Target, a DUF3892 domain-containing protein from Chloroflexota: MGTKKLDGLVEAVRYGPDGDIVAVRMYERRGPTYSDSKIISREELVKRLKKGQTIVAGERKMYLASTFQVRFPIRLAGEKGREKLVTTQETPPPHDQLDGVPVF

Starting nanobody, numbered sequentially along its chain: QVQLQESGGGLVQAGGSLRLSCAASERTSSILEMGWFRQAPGREREFLAQIFWDDGSPYYAESVKDRTTISRDNAKNTVYLEMNNLNADDTGIYFCAAWVRTGRRPPRPYQYWGQGTQVTVSS

Here is the predicted structure of the unmutated complex.
Amino acid sequence: MGTKKLDGLVEAVRYGPDGDIVAVRMYERRGPTYSDSKIISREELVKRLKKGQTIVAGERKMYLASTFQVRFPIRLAGEKGREKLVTTQETPPPHDQLDGVPVF
Amino acid sequence: QVQLQESGGGLVQAGGSLRLSCAASERTSSILEMGWFRQAPGREREFLAQIFWDDGSPYYAESVKDRTTISRDNAKNTVYLEMNNLNADDTGIYFCAAWVRTGRRPPRPYQYWGQGTQVTVSS
């Protein structure tokens, strides 16, 4: 498959009282470069994914400008209206679950 | 195993304020989040506020955010809840809860809970 641009890279996640995500810390693509990291709400992350944005979990390489180590795609799974944010899970979990993403 | 001890409950006049504290026995930086919940008689437990231990950022339930403050003392592993303009609907048992890092396992909502402290708002 050809090179597909990444729209965002999530480096860390925060979970709320029900076990679902409340926010992520992620880098966003701005043309040929990426922003500094910022905190994005669950609602905004879901909105971007539903618009077809390619958002992955990973980390920014220190001392290598605009270099990322991509680990996992971030996906919505489950029934419409009750989707969960996941990385590697095949079966939708009862709550959001970004395995391998550090909690901040 | 983390143990949580709430304090600061009691009888409060309507229009007054409460200030609760909760100390965690765990003295390492393994705490990820701490939060406050309450349960009124005959109702389900209600989330009030949580604090992310990394930077002290708060997250509030919409229903109470305009009169509630959560804060923490990182060195003492202690979280605080202040709530102003109390009314009778604020009567209930207030619980402290903690989310502790357990490696790379899937996240689990609040594993540890205190015994609760009663707050009673008189008219």
């Amino acid at each position: 498959m050809g090179t597909k641009k990444l729209d965002g890279l999530v480096e860390a996640v925060r979970y709320g009282p029900d076990g679902d995500i409340v926010a992520v810390r992620m880098y966003e693509r701005r043309g040929p470069t990426y922003s500094d990291s910022k905190i994005i709400s669950r609602e905004e992350l879901v909105k971007r994914l539903k618009k077809g944005q390619t958002i992955v979990a990973g980390e920014r390489k220190m001392y290598l400008a605009s270099t990322f180590q991509v680990r996992f795609p971030i996906r919505l799974a489950g029934e419409k209206g009750r989707e969960k944010l996941v990385t590697t899970q095949e079966t939708p979990p009862p709550h959001d679950q970004l395995d391998g993403v550090p909690v901040f | 195993q983390v143990q949580l001890q709430e304090s600061g409950g009691g009888l409060v006049q309507a229009g007054g304020s409460l200030r609760l504290s909760c100390a965690a026995s765990e003295r390492t930086s393994s705490i990820l989040e701490m939060g406050w919940f309450r349960q009124a008689p005959g109702r389900e437990r209600e989330f009030l506020a949580q604090i992310f231990w990394d930077d002290g950022s708060p997250y509030y339930a919409e229903s109470v955010k305009d009169r509630t403050t959560i804060s923490r003392d990182n060195a003492k592993n202690t979280v605080y809840l202040e709530m102003n303009n109390l009314n009778a609907d604020d009567t209930g048992i207030y619980f402290c809860a903690a989310w502790v890092r357990t490696g790379r396992r899937p996240p689990r909502p609040y594993q540890y809970w205190g015994q609760g402290t009663q707050v009673t708002v008189s008219s």

The site combines target strands and loops. Initially, binder F37, F47 and Y110 pack against target P17, and binder Q50 hydrogen-bonds to the backbone of target Y15. In CDR2, binder F52 and Y59 lie against target V22, while binder D55 forms a salt bridge with target R14. All structures and outcomes here are computed, not measured.

## Variant 1

True or false: with F52S+D55E in CDR2, does predicted binding fall below the starting design's?

False; it improves. The pose shifts: binder position 52 leaves target R14 and V22 for F104, and the longer acid at 55 trades target R14 for R25, also touching F104. Binder S57 gains target F104, E33 gains V103, and Y59 gains R14. Losing the bulky ring may permit this fit, but neither substitution is isolated. Both carry forward.

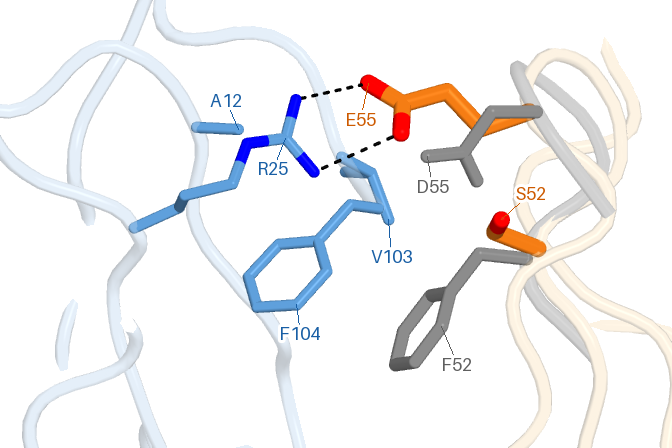
F52S+D55E near target R25, V103 and F104, with old side chains gray, new ones orange and target residues blue. In every panel, a dashed line is a polar contact in that particular model; only those that persist from model to model count as bonds in the text.

## Variant 2

Is predicted binding better after Y59F in CDR2, or not?

Not; it is far worse than the best design so far. Binder Y59 rests on target R14 and V22, and removing just its hydroxyl leaves no reliable pose. Those packing contacts alone do not explain the loss.

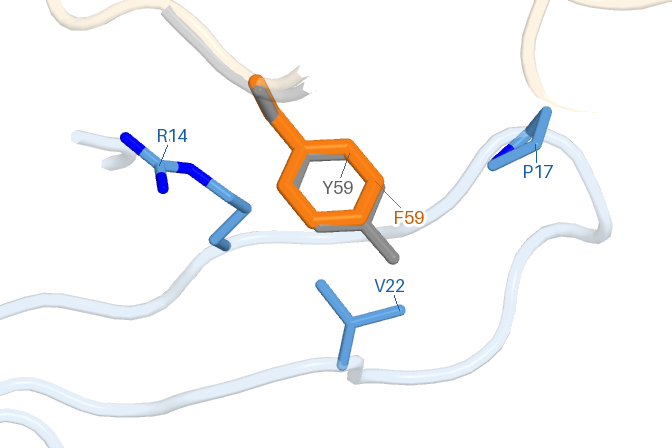
Y59F beside target R14, P17 and V22.

## Variant 3

Should I expect Q50F+Y110G to boost binding?

No, expect a steep decline, with no dependable placement. Phenylalanine cannot make binder Q50's hydrogen bond to the target Y15 backbone, and glycine removes the CDR3 ring lying on target P17. Either loss could be responsible.

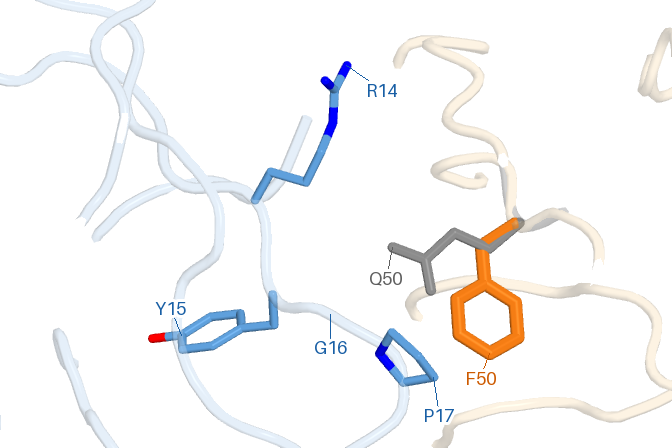
Q50F overlaid near target Y15, G16 and P17.

## Variant 4

Would E33L in CDR1 be a step backward?

No, it is a predicted step forward, and it is kept. Binder position 33 touches target V103 before and after. Leucine probably suits that nonpolar neighbor better than a charged carboxylate, which prefers water.

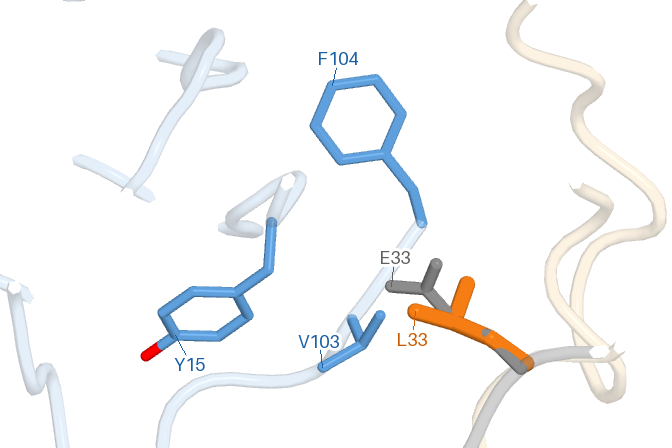
E33L beside target Y15, V103 and F104.

## Variant 5

True or false: does L33I+Y59V+R104E+P109F weaken predicted binding?

True, greatly, and the pose becomes uncertain. The substitutions reshape the binder's contacts with target V103 (from L33), R14 and V22 (from Y59), and P17 through G19 (from P109). Binder R104, which grazes target D99, also takes on a potentially repelling negative charge. No single culprit can be named.

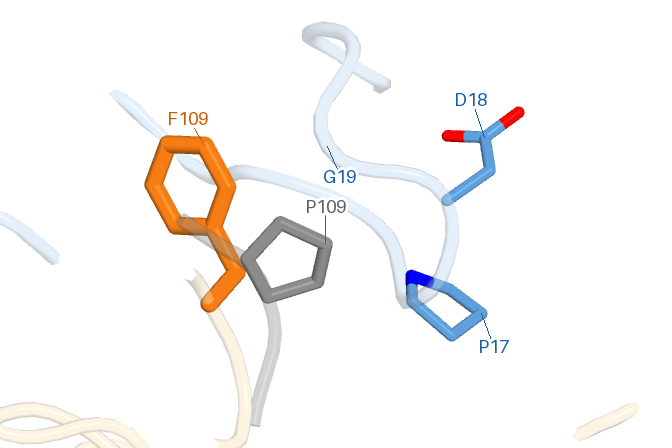
P109F overlaid near target P17, D18 and G19.

## Variant 6

Is predicted binding better after L33E+S52F+E55D+R108T, or not?

Not; it is much worse. Three substitutions restore starting residues, and the pose shifts. Binder F52 returns to target R14 and V22, D55 pairs with R14 again, and E33 leaves V103. The binder's CDR2 contacts with target F104 disappear. Binder position 108 has no steady contact either way, so the reversions are the likelier cause.

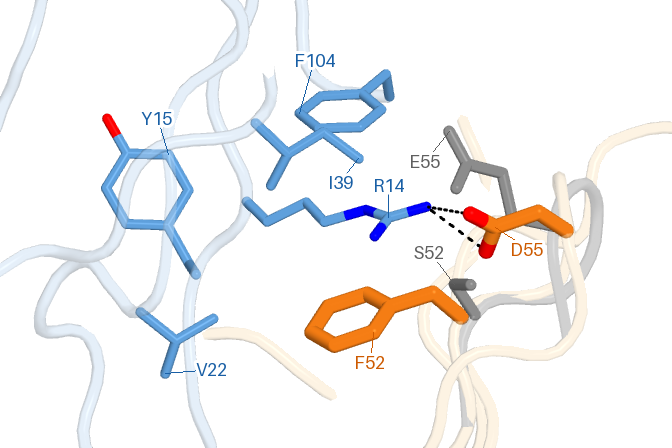
S52F+E55D near target R14, V22 and F104.

## Variant 7

Should I expect Y59I to boost binding?

No, expect a decline. Binder I59 keeps target R14 but loses V22. Binder F37 also leaves target P17, S57 leaves F104, and P58 loses a backbone hydrogen bond to R14. Tyrosine may help seat its neighbors, though the contacts do not explain why isoleucine does less harm than phenylalanine.

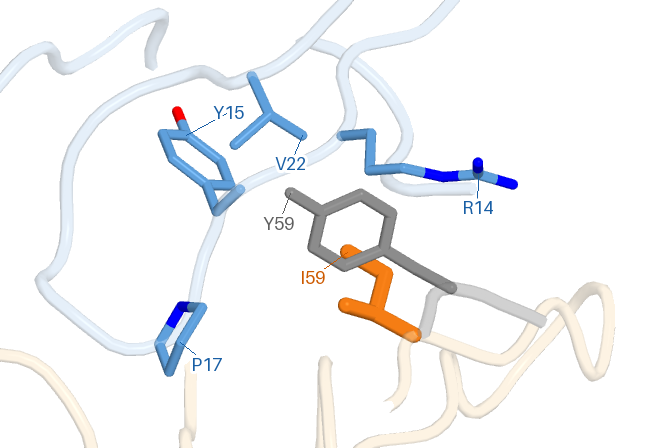
Y59I beside target R14, P17 and V22.

## Variant 8

Would E55Q be a step backward?

No, the prediction is more like standing still. Binder Q55 replaces the salt bridge to target R25 with a hydrogen bond and still packs on target F104. Reach and polarity seem to matter more than charge. The best design so far retains E55.

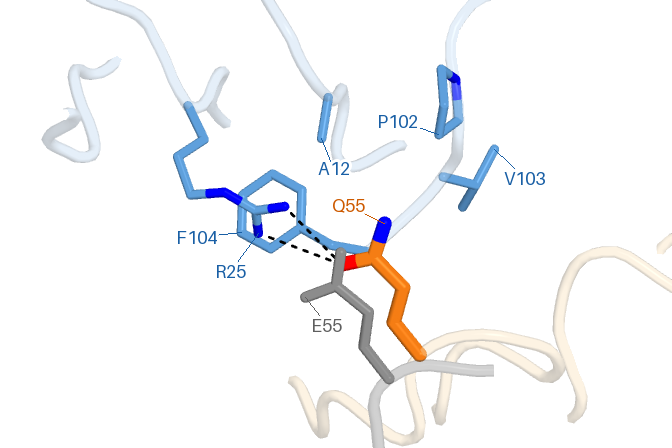
E55Q beside target R25 and F104.

## Variant 9

True or false: with Y59R, is the binder predicted to bind less well?

True, far less well, and no convincing pose emerges. A flexible, positive side chain replaces the ring resting on target R14 and V22. Repulsion from R14 may contribute, but neutral replacements also suffer, suggesting a need for tyrosine itself.

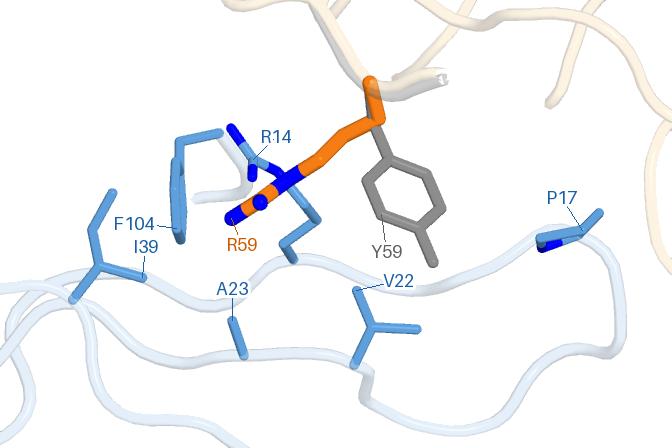
Y59R overlaid near target R14 and V22.

## Variant 10

Is predicted binding better after S29D+P107A+R108S+P109G, or not?

Better, yes, and all four carry forward. Binder positions 29 and 107 make no steady contact before or after, while S108 now brushes target G19, P94 and H95. Binder G109 gives up proline's packing on target P17 through G19, and Y110 leaves P17.

In exchange, binder R104 packs on target F72 and makes a backbone-to-backbone hydrogen bond with G100, while binder R105 engages target D99. Removing two prolines may free CDR3 to settle there, though the credit belongs to the group.

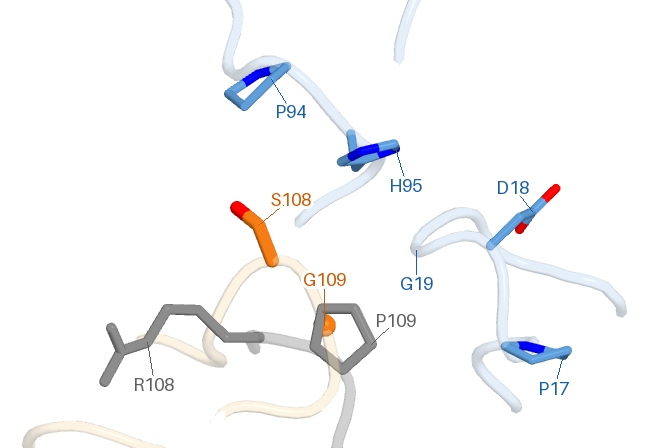
P109G+R108S near target P17, G19, P94 and H95.

## Variant 11

Should I expect S52F+R104D+R105G+P106G to boost binding?

No, expect a large decline. The binder adopts a different pose, with F52 on target L6, V56, V70 and P73 instead of V103 and F104. Binder positions 104 to 106 abandon target Y15, F72, Q97, D99 and G100, including R105's salt bridge to D99, and only skim other residues. Added CDR2 bulk and a stripped CDR3 could both contribute.

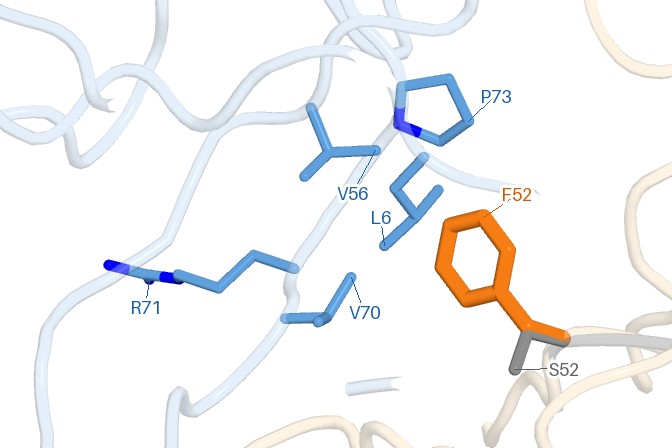
S52F near target L6, V56, V70 and P73.

## Variant 12

Would S52F+E55D be a step backward?

Yes, predicted binding worsens sharply, without a trustworthy pose. Binder S52 sits against target V103 and F104, where phenylalanine may be too large, and aspartate may fall short of E55's partner, target R25. The pair matters even with the revised CDR3.

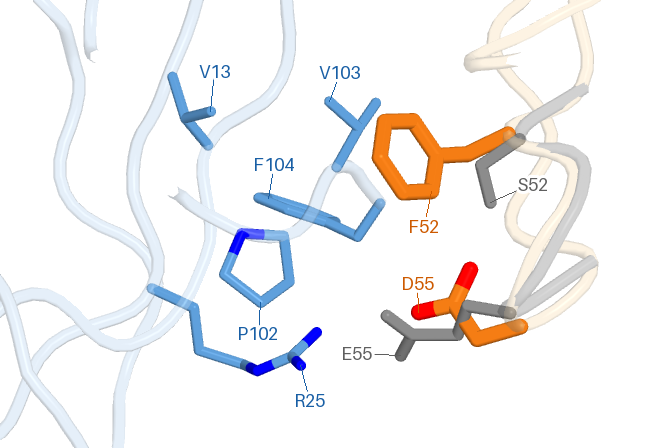
S52F+E55D overlaid near target R25, V103 and F104.

## Variant 13

True or false: does S57N+Y59S+W99S+S108P lower predicted binding?

True, by a lot, and the placement is unresolved. Serines replace binder Y59, which covers target R14 and V22, and binder W99, which covers target Y15 and G19. Losing these rings is a plausible cause, but binder S57's contact with target F104 and the lightly engaged S108 change too.

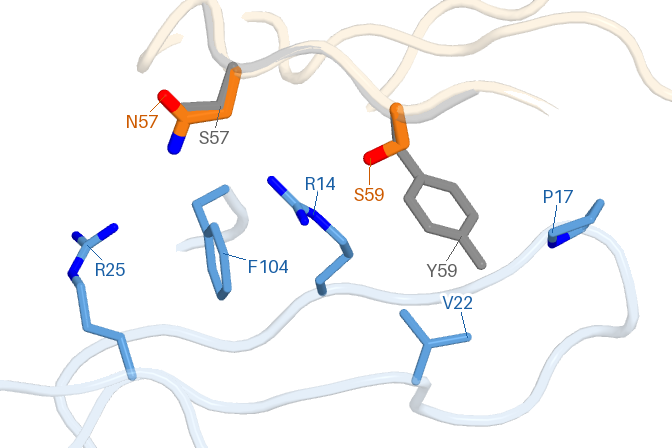
Y59S+S57N overlaid near target R14, V22 and F104.

## Variant 14

Is predicted binding better after L32E+S108T, or not?

Not; it is worse. Binder E32 still touches target V103, and T108 remains peripheral, near target G19 and Q97. However, binder S52 loses target V103, and binder R104 loses target F72. Charge beside the valine may be unfavorable, as at position 33, but it is not tested alone.

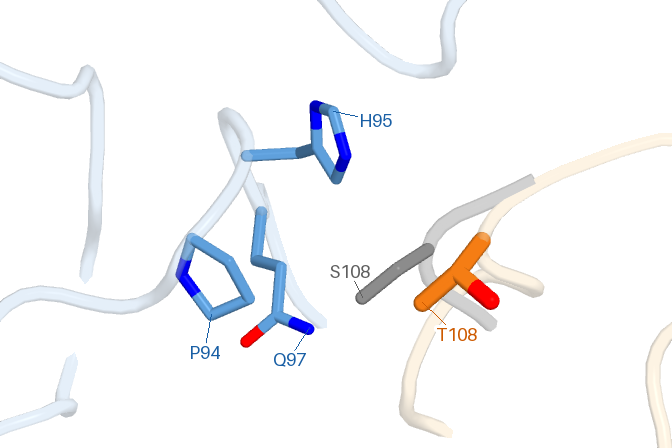
S108T near target P94, H95 and Q97.

## Variant 15

Should I expect L33I+E55S+Y59T+S108E to boost binding?

No, expect a major decline, with no settled pose. Binder S55 is probably too short for target R25, and T59 offers no ring to target R14 and V22. The binder's packing on target V103 and its light contact at 108 are also altered, so the causes are entangled.

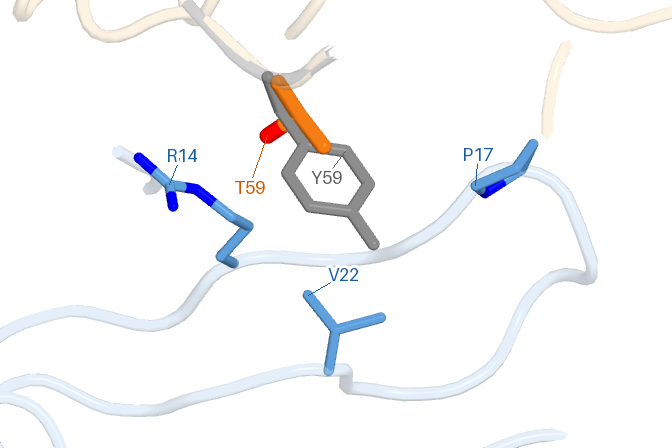
Y59T overlaid near target R14, P17 and V22.

## Variant 16

Would S57P+Y59F be a step backward?

Yes, predicted binding worsens greatly. Binder position 57 trades packing on target F104 for a backbone hydrogen bond to R14, and F59 keeps R14 but loses V22. Binder S52 gains a hydrogen bond to the target V103 backbone, but binder R104 leaves target F72 and approaches the like-charged R71. Since Y59F is damaging alone, proline's share is unclear.

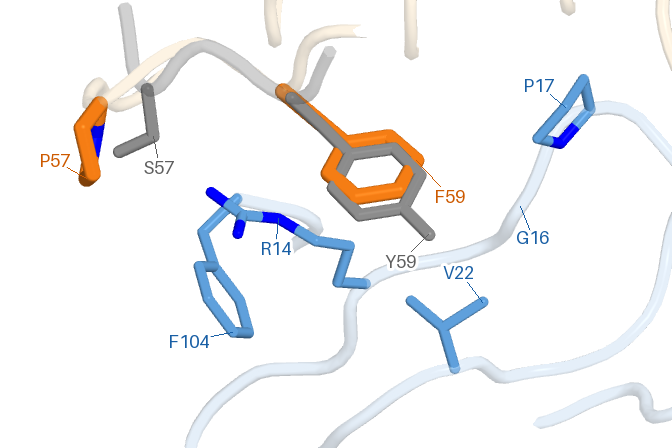
Y59F+S57P beside target R14, V22 and F104.

## What the predictions favor

The best design overall is variant 10, carrying S29D+E33L+F52S+D55E+P107A+R108S+P109G, with a confidently modelled interface and far better predicted binding than the start.

Final sequence: QVQLQESGGGLVQAGGSLRLSCAASERTDSILLMGWFRQAPGREREFLAQISWDEGSPYYAESVKDRTTISRDNAKNTVYLEMNNLNADDTGIYFCAAWVRTGRRPASGYQYWGQGTQVTVSS

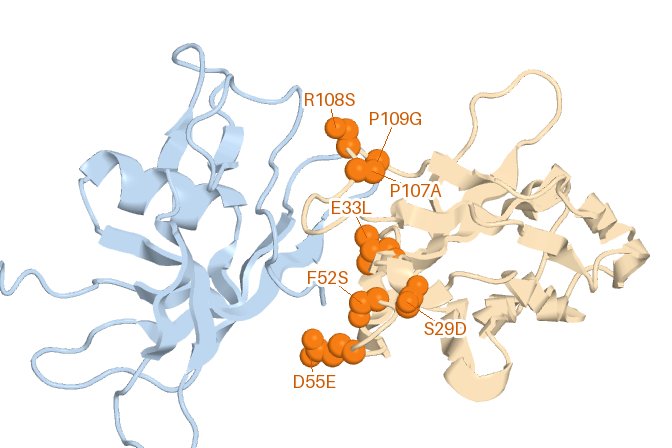
The final complex, with the target pale blue, the binder pale orange and side chains that differ from the start as orange spheres.

The predictions favor leucines at binder 32 and 33 against target V103, and small serines at 52 and 57 against target F104. Binder 55 suits a long polar side chain, glutamate or glutamine, reaching target R25. The clearest preference is tyrosine at binder 59, over target R14 and V22: every variant replacing it fares worse.

The favored design also keeps binder F37 and F47 on target P17, and Q50 and W99 at target Y15. Its proline-depleted CDR3 places R104 at target F72 and G100, R105 at target D99, and P106 at target Y15, Q97 and D99, although these roles are not tested singly.

The predictions argue against acids beside target V103, bulky phenylalanine at binder 52 paired with short aspartate at 55, and stripping the binder's aromatic rings or CDR3 arginines at 104 and 105.